# Nanobody edits at a site on glia maturation factor

The target is a metazoan glia maturation factor, a member of the ADF-homology family of actin cytoskeleton regulators. The binder is a 112-residue nanobody (VHH), numbered sequentially rather than by an antibody scheme.

Target sequence: MSQSPEVCDVDEALVAKLKAFRFRKATNNAAIIMKIDMNKQLVVLDEELEDISLDDLRNELPEQQPRYPFGFPCYQHHHGDGRVSYPLIFIFSSPCDCKPVMQMMYAGSKLRLVKTLNLTKVFEVRDTEELTEEWLKDKLSLFT

Starting nanobody: EVQLVESGGGLVQAGGSLRLSCVASGIPVSTHFIAWYRQPPGNERDWVATIEKDATDYADSVKGRFTVSRDNAKNTLYLQMNSLEPEDTATYYCWDGFTKIWGQGTLVTVSS

Predicted complex (target, then binder):
């Protein structure tokens, strides 16, 4: 059985950091930005951000390179049974101005990252200007 | 079995040109994510260029001087290297991103 094409593996230190981030007890809005290290063919840590909103993230993301921001535990998701949760959000930022081979390399590496971390709230943007709280609220409303 | 075999390396004067080949077997170069890397003496491998289908990208240090292309009938990738500089001296490898297979490398030496 052939596997889906997966280009980059995930750096082991990054996996450990993401697991620690997932179980952090702090309640502030925070995020980890991940990138591909072309020389090592690995998904690696780019930046750790504290006290940052989704709107502020737009200013931190490059417009000519893809990135994988992950976090933002302060945004609500309303379940169909009335429960409210605060999910961790994964975003694939793949702006239109990026070089096509870089977009493909990130797209091909995303699946491994999603599987390794068992991510469920996975979204994609093609323009960093789309990253707004309204956009996220709309995306989350599609889950029950 | 997947194999990648590089050739075309050699000694060249600064300002000169070389064309490297990467012959693939067991995979189609036409649909795979394939890249050129180079390893300068005593250093780690550096990314040089990538091709997937018709899309290409290059490291800043080689932009405008190096061109990657392919011949699907021969299942071969090429790296045309122009305006060579001594810092281009390295063993050049091709790499298939889908299978993670490396070639054995071909040495390029650029003398001043």
């Amino acid at each position: 059985m052939s596997q889906s094409p997966e280009v980059c593996d995930v750096d082991e230190a990054l996996v450990a950091k993401l697991k620690a981030f997932r179980f952090r007890k702090a309640t502030n809005n925070a995020a980890i930005i991940m990138k591909i290290d072309m020389n090592k063919q690995l998904v690696v840590l780019d930046e750790e951000l504290e006290d940052i909103s989704l709107d502020d993230l737009r200013n931190e993301l490059p417009e000519q390179q893809p990135r994988y921001p992950f976090g933002f535990p302060c945004y609500q998701h309303h379940h169909g049974d009335g429960r409210v949760s605060y999910p961790l959000i994964f975003i694939f930022s793949s702006p239109c101005d990026c070089k096509p081979v870089m977009q493909m390399m990130y797209a091909g590496s995303k699946l491994r990252l999603v599987k390794t971390l068992n991510l469920t709230k996975v979204f994609e943007v093609r323009d960093t200007e789309e990253l707004t709280e309204e956009w996220l609220k709309d995306k989350l409303s599609l889950f029950t | 079995e997947v194999q990648l075999v590089e050739s075309g390396g050699g000694l060249v004067q600064a300002g000169g040109s070389l064309r490297l080949s990467c012959v693939a077997s067991g995979i189609p170069v036409s649909t795979h994510f394939i890249a050129w890397y180079r390893q300068p003496p005593g250093n780690e491998r550096d990314w040089v260029a990538t091709i997937e289908k018709d899309a290409t990208d290059y490291a800043d240090s080689v932009k405008g001087r190096f061109t990657v292309s392919r011949d699907n009938a021969k299942n071969t990738l090429y790296l045309q290297m122009n305006s060579l500089e001594p810092e281009d001296t390295a063993t050049y490898y091709c790499w298939d991103g889908f299978t993670k297979i490396w070639g054995q490398g071909t040495l390029v030496t650029v003398s001043s």

The site on the target comprises an N-terminal loop (P5 to D9), a patch formed by loop residues M38 and N39 and strand residue Q41, and a largely nonpolar helical surface (P100, V101, M102, M104, M105) preceded by K99. All structures here are computed, and every effect on binding is a prediction drawn from them rather than a measurement.

Each mutant is made from, and compared with, the baseline: the best design up to that point. All edits are in the nanobody.

## CDR3 and the target's N-terminal loop

G97F is predicted to weaken binding greatly. In the starting design, this CDR3 glycine only grazes target E6 and V7. With phenylalanine, the model finds no reliable binding pose, so the loss cannot be traced to any contact. The starting design remains the baseline.

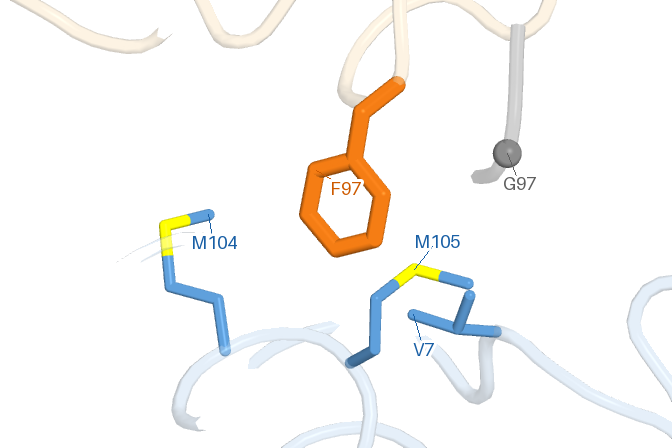
G97F beside target V7, M104 and M105, with the old side chain in gray, the new one in orange and target residues in blue. Throughout, dashed lines are the polar contacts of just the one model drawn; some don't hold up in repeat predictions, and the text doesn't count them.

## CDR1, CDR2 and the helical surface

A55S far outperforms the baseline in predicted binding. The CDR2 alanine makes only glancing contact with target P100 and V101, whereas serine rests against both and hydrogen-bonds to the V101 backbone. A small hydroxyl-bearing side chain probably suits this spot because it can reach the main chain without crowding the helix. A55S joins the baseline.

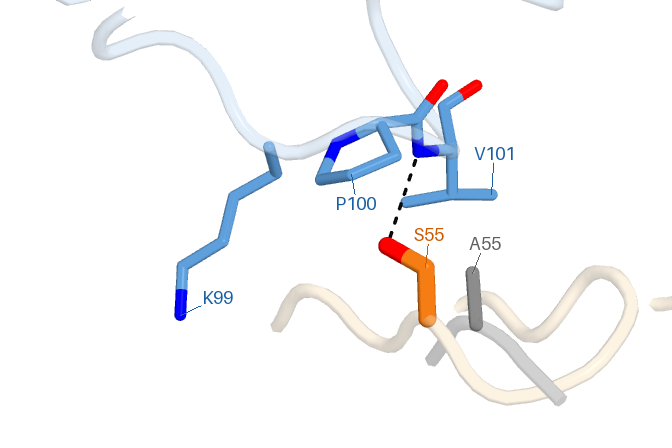
A55S with target K99, P100 and V101.

The expected effect of F33D on affinity is strongly detrimental. The CDR1 phenylalanine lies against target V101 and M105, and the aspartate mutant has no dependable pose. The likely cost is twofold: a broad nonpolar contact disappears, and a charge faces side chains that cannot compensate for it.

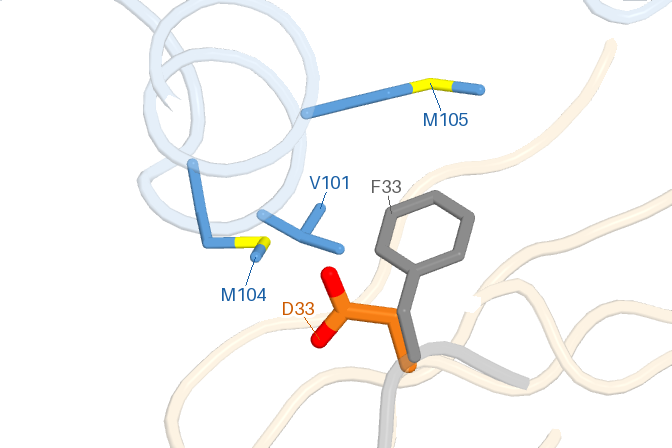
F33D laid onto the earlier design's pose, with target V101, M104 and M105.

## The CDR3 edge of the interface

F98N weakens predicted binding. Phenylalanine covers target P5, V7 and M104, while asparagine merely brushes P5, suggesting that it is too small and polar for this surface. Elsewhere, binder E52 loses target M104, and binder K100 trades its hydrogen bond to the target V7 backbone for a salt bridge with target D9. Binder F33 gains contact with V7, but the new contacts evidently do not make up the loss.

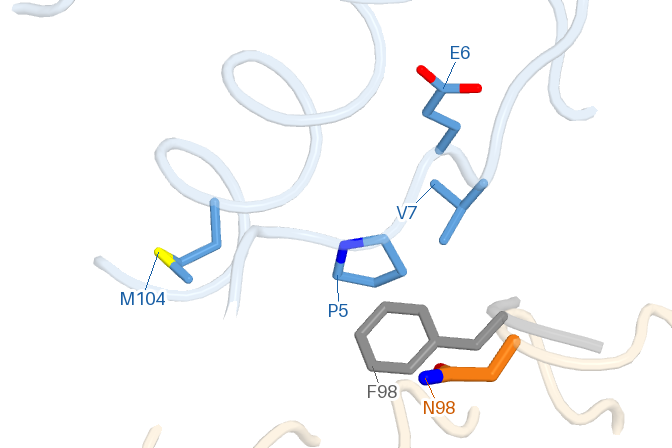
F98N with target P5, E6, V7 and M104.

K100F falls far short of the baseline in the prediction. The CDR3 lysine lies along target V7 and hydrogen-bonds to its backbone; the mutant yields no trustworthy pose. Phenylalanine offers nonpolar surface but no side-chain donor, so the polar interaction may be what is missed.

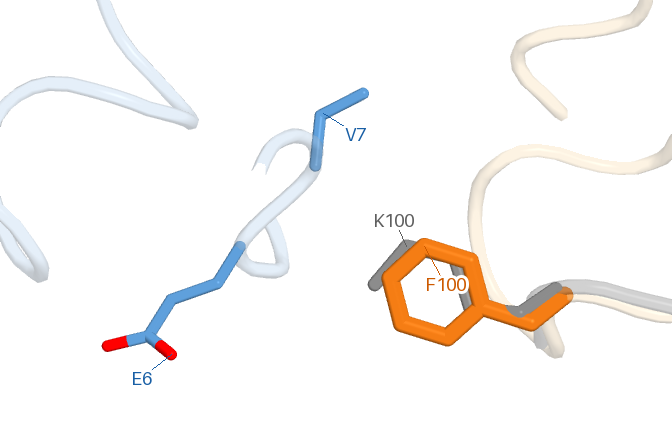
K100F laid onto the earlier design's pose, with target E6 and V7.

## Contacts with the helix and the loop backbone

The expected effect of E52Y is beneficial. Glutamate and tyrosine at this CDR2 position both contact target V101 and M104, and binder F33 now reaches M104 as well. An uncharged ring is plausibly a better neighbor for valine and methionine than a carboxylate. The baseline now carries A55S/E52Y.

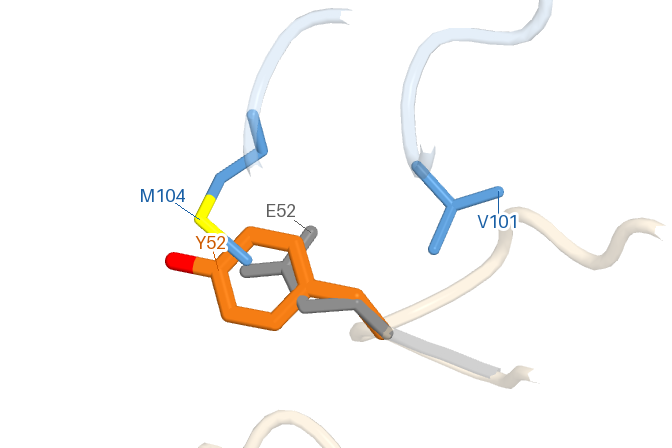
E52Y with target V101 and M104.

K100G is predicted to weaken binding sharply. In this baseline, the lysine contacts target V7 and hydrogen-bonds to the backbone of E6 and V7, whereas glycine keeps no lasting contact. Binder F98 also loses V7, and binder K63 comes near the like-charged target K99. Together with K100F, this suggests that a long side chain with a polar tip helps hold CDR3 against the target loop.

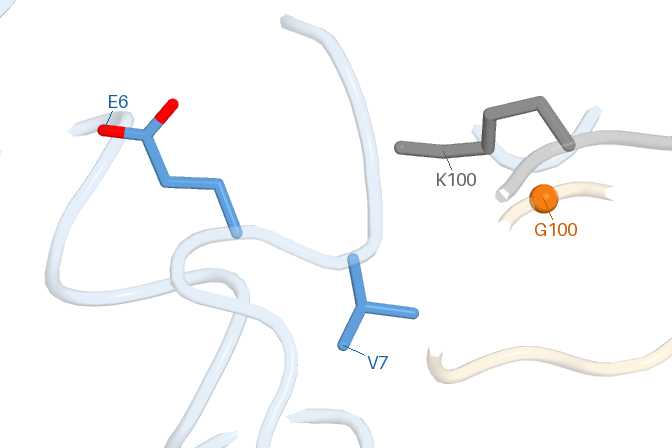
K100G with target E6 and V7.

G97D/K100P ranks far below the baseline in modeled binding. No credible pose emerges to replace the glycine's light contact with target E6 and V7 or the lysine's hydrogen bonds. Proline cannot donate a hydrogen bond, and aspartate would add negative charge near an acidic loop. Either could contribute, although the other replacements of K100 suggest that losing the lysine may be enough.

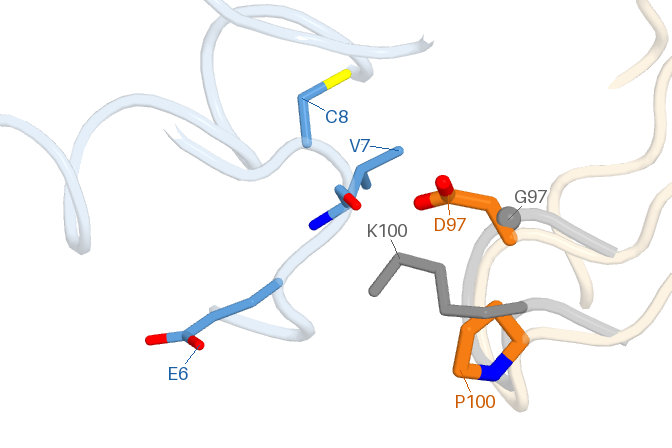
G97D/K100P laid onto the earlier design's pose, with target E6, V7 and C8.

## Side chains around target V101

F33Y has essentially no expected effect on affinity. Tyrosine keeps the phenylalanine's contacts with target V101, M104 and M105, although framework W102 of the binder loses contact with target Q41. The ring appears to be the useful feature, with no net gain from the hydroxyl. F33 stays.

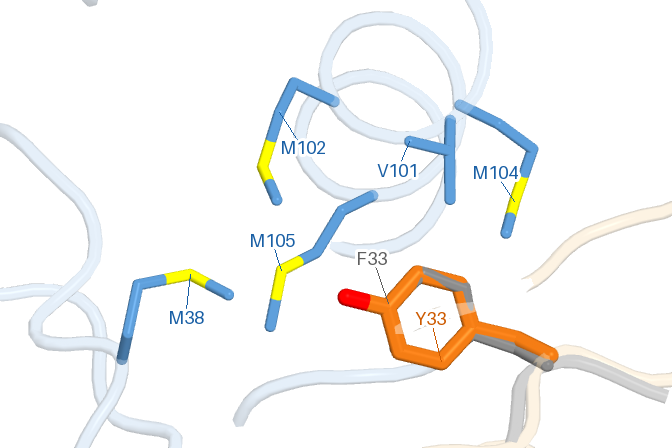
F33Y with target M38, V101, M102, M104 and M105.

Y52H leaves predicted binding about the same. Histidine contacts target V101 and M104 just as tyrosine does, suggesting that a smaller, largely uncharged ring is sufficient. The baseline keeps Y52.

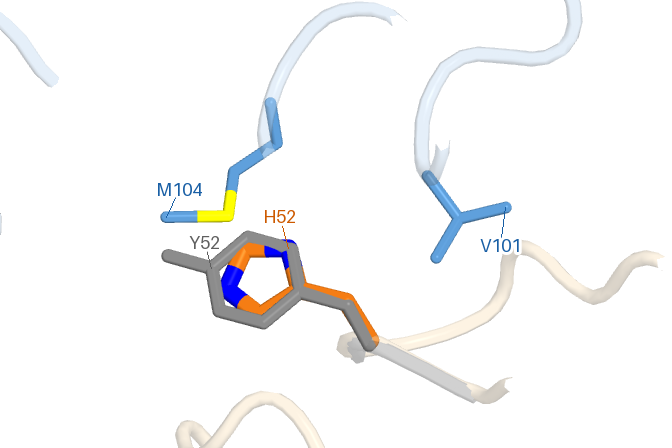
Y52H with target V101 and M104.

S55Y underperforms the baseline in the prediction. Tyrosine retains contact with target P100 but gives up both the packing and the backbone hydrogen bond at V101. Neighbors also change: binder Y52 loses V101, and binder F33 and F98 lose target M104. Binder D57 picks up V101 and binder K100 forms a salt bridge with target D9, without offsetting this. The ring seems too bulky for the close approach that serine allows.

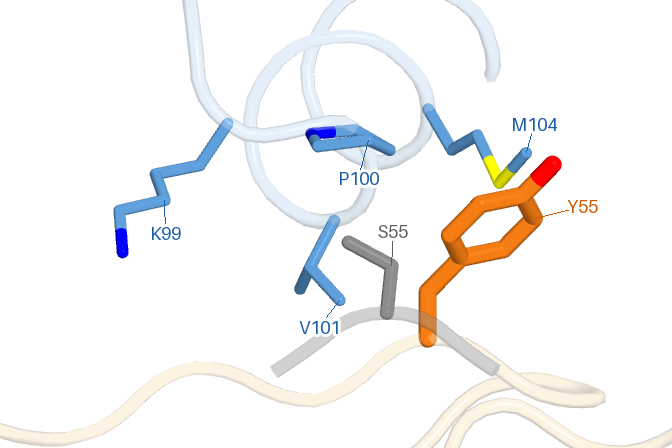
S55Y with target K99, P100, V101 and M104.

## CDR1, CDR3 and the middle of the site

The expected effect of T31E/G97F is beneficial. Neither threonine nor glutamate at CDR1 position 31 makes a persistent target contact. F97, in place of a glycine that skims target E6 and V7, packs against V7, C8, M38, Q41 and M105, linking all three parts of the site. Binder F33 gains V7, while binder T50 and Y52 lose V101 and F98 loses M104.

The new packing is an attractive explanation, but G97F alone was strongly unfavorable in the starting design. Its context now includes S55, Y52 and E31, and no mutant shows which of these changes the result or how much each new edit contributes. Both edits join the baseline.

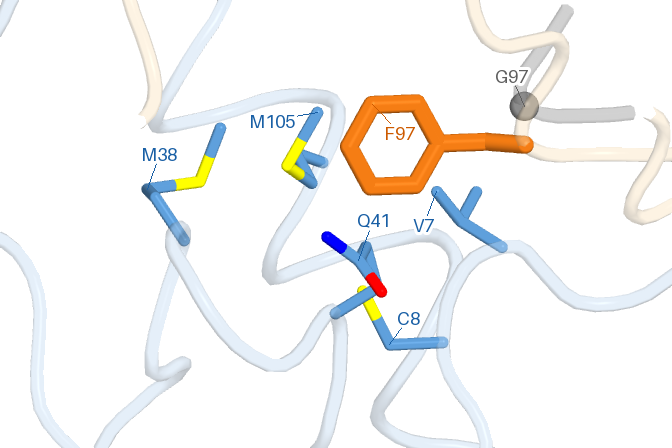
G97F with target V7, C8, M38, Q41 and M105.

## CDR2 and CDR3 along the rim

I51V has no appreciable effect on predicted binding. Both side chains make only marginal contact with target V101, so trimming a methyl group from this CDR2 residue probably changes little at the interface. I51 stays.

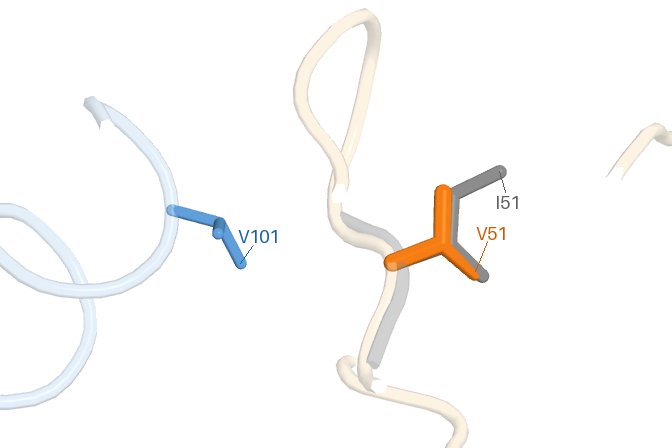
I51V with target V101.

S55T/T56I roughly matches the baseline in modeled binding. Threonine at 55 preserves the contacts with target P100 and V101, including the backbone hydrogen bond, and adds M104. Position 56 remains peripheral: threonine grazes target K99 and V101, and isoleucine only V101. The result is consistent with a small hydroxyl side chain being what counts at 55, though the edits are not tested separately. Neither is kept.

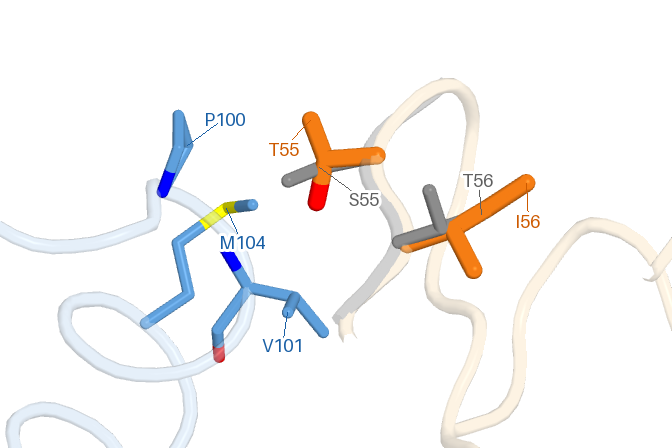
S55T/T56I with target P100, V101 and M104.

The expected effect of S55G is strongly detrimental, and the mutant cannot be placed on the target with confidence. Glycine has no side chain to reproduce serine's packing against target P100 and V101 or its hydrogen bond to V101, and it may also loosen CDR2.

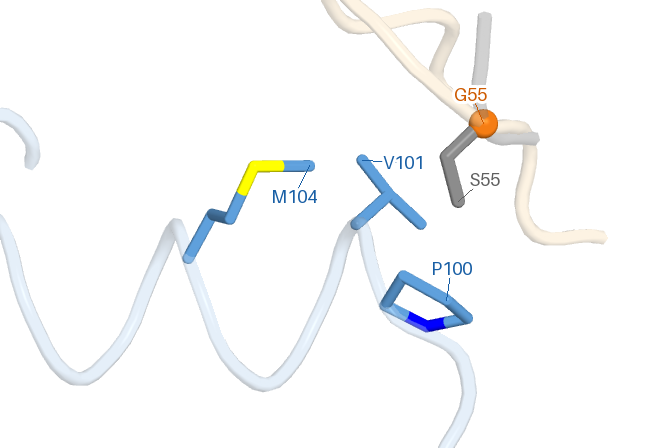
S55G laid onto the earlier design's pose, with target P100, V101 and M104.

I51L/F98M leaves predicted binding about level. Leucine, like isoleucine, only skims target V101. Methionine keeps the contact with target P5 but not V7, and framework Y37 of the binder loses its packing against target N39. Compared with the earlier asparagine, this hints that nonpolar bulk matters more than aromaticity at 98, although the baseline differs and a second edit is present. Neither edit is adopted.

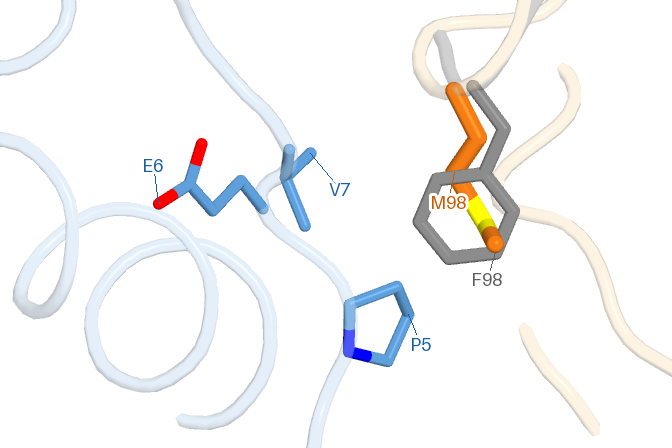
F98M with target P5, E6 and V7.

## What the predictions favor

The best design overall carries T31E/E52Y/A55S/G97F. It has a confidently modeled interface and far better predicted binding than the starting nanobody.

Final nanobody: EVQLVESGGGLVQAGGSLRLSCVASGIPVSEHFIAWYRQPPGNERDWVATIYKDSTDYADSVKGRFTVSRDNAKNTLYLQMNSLEPEDTATYYCWDFFTKIWGQGTLVTVSS

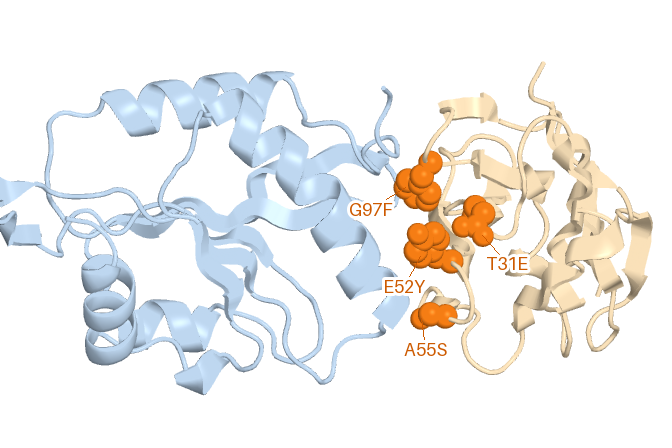
The whole final complex, with the target in pale blue, the nanobody in pale orange and the side chains that differ from the start as orange spheres.

On the target's helical surface, the predictions favor an aromatic ring at binder position 33 over V101, M104 and M105, and a tyrosine or histidine at 52 beside M104. Position 55 needs a small side chain that hydrogen-bonds to the target V101 backbone: serine, or probably threonine.

Along the target's N-terminal loop, they favor lysine at binder position 100 for its hydrogen bond to the V7 backbone, and a large nonpolar residue at 98 against P5. Phenylalanine at 97 fills the middle of the site, but is supported only in the company of E31, Y52 and S55. The binder's framework residues Y37, W47 and W102, with CDR3 W95, cover the target's M38/N39/Q41 patch, and binder D57 rests against target K99 and M102; none of these is varied. Binder position 51, and perhaps 56, tolerates modest changes without gain.

The predictions argue against acidic or small polar residues in place of the nonpolar contacts at binder positions 33 and 98, against glycine or a bulky ring at 55, and against giving up the lysine at 100.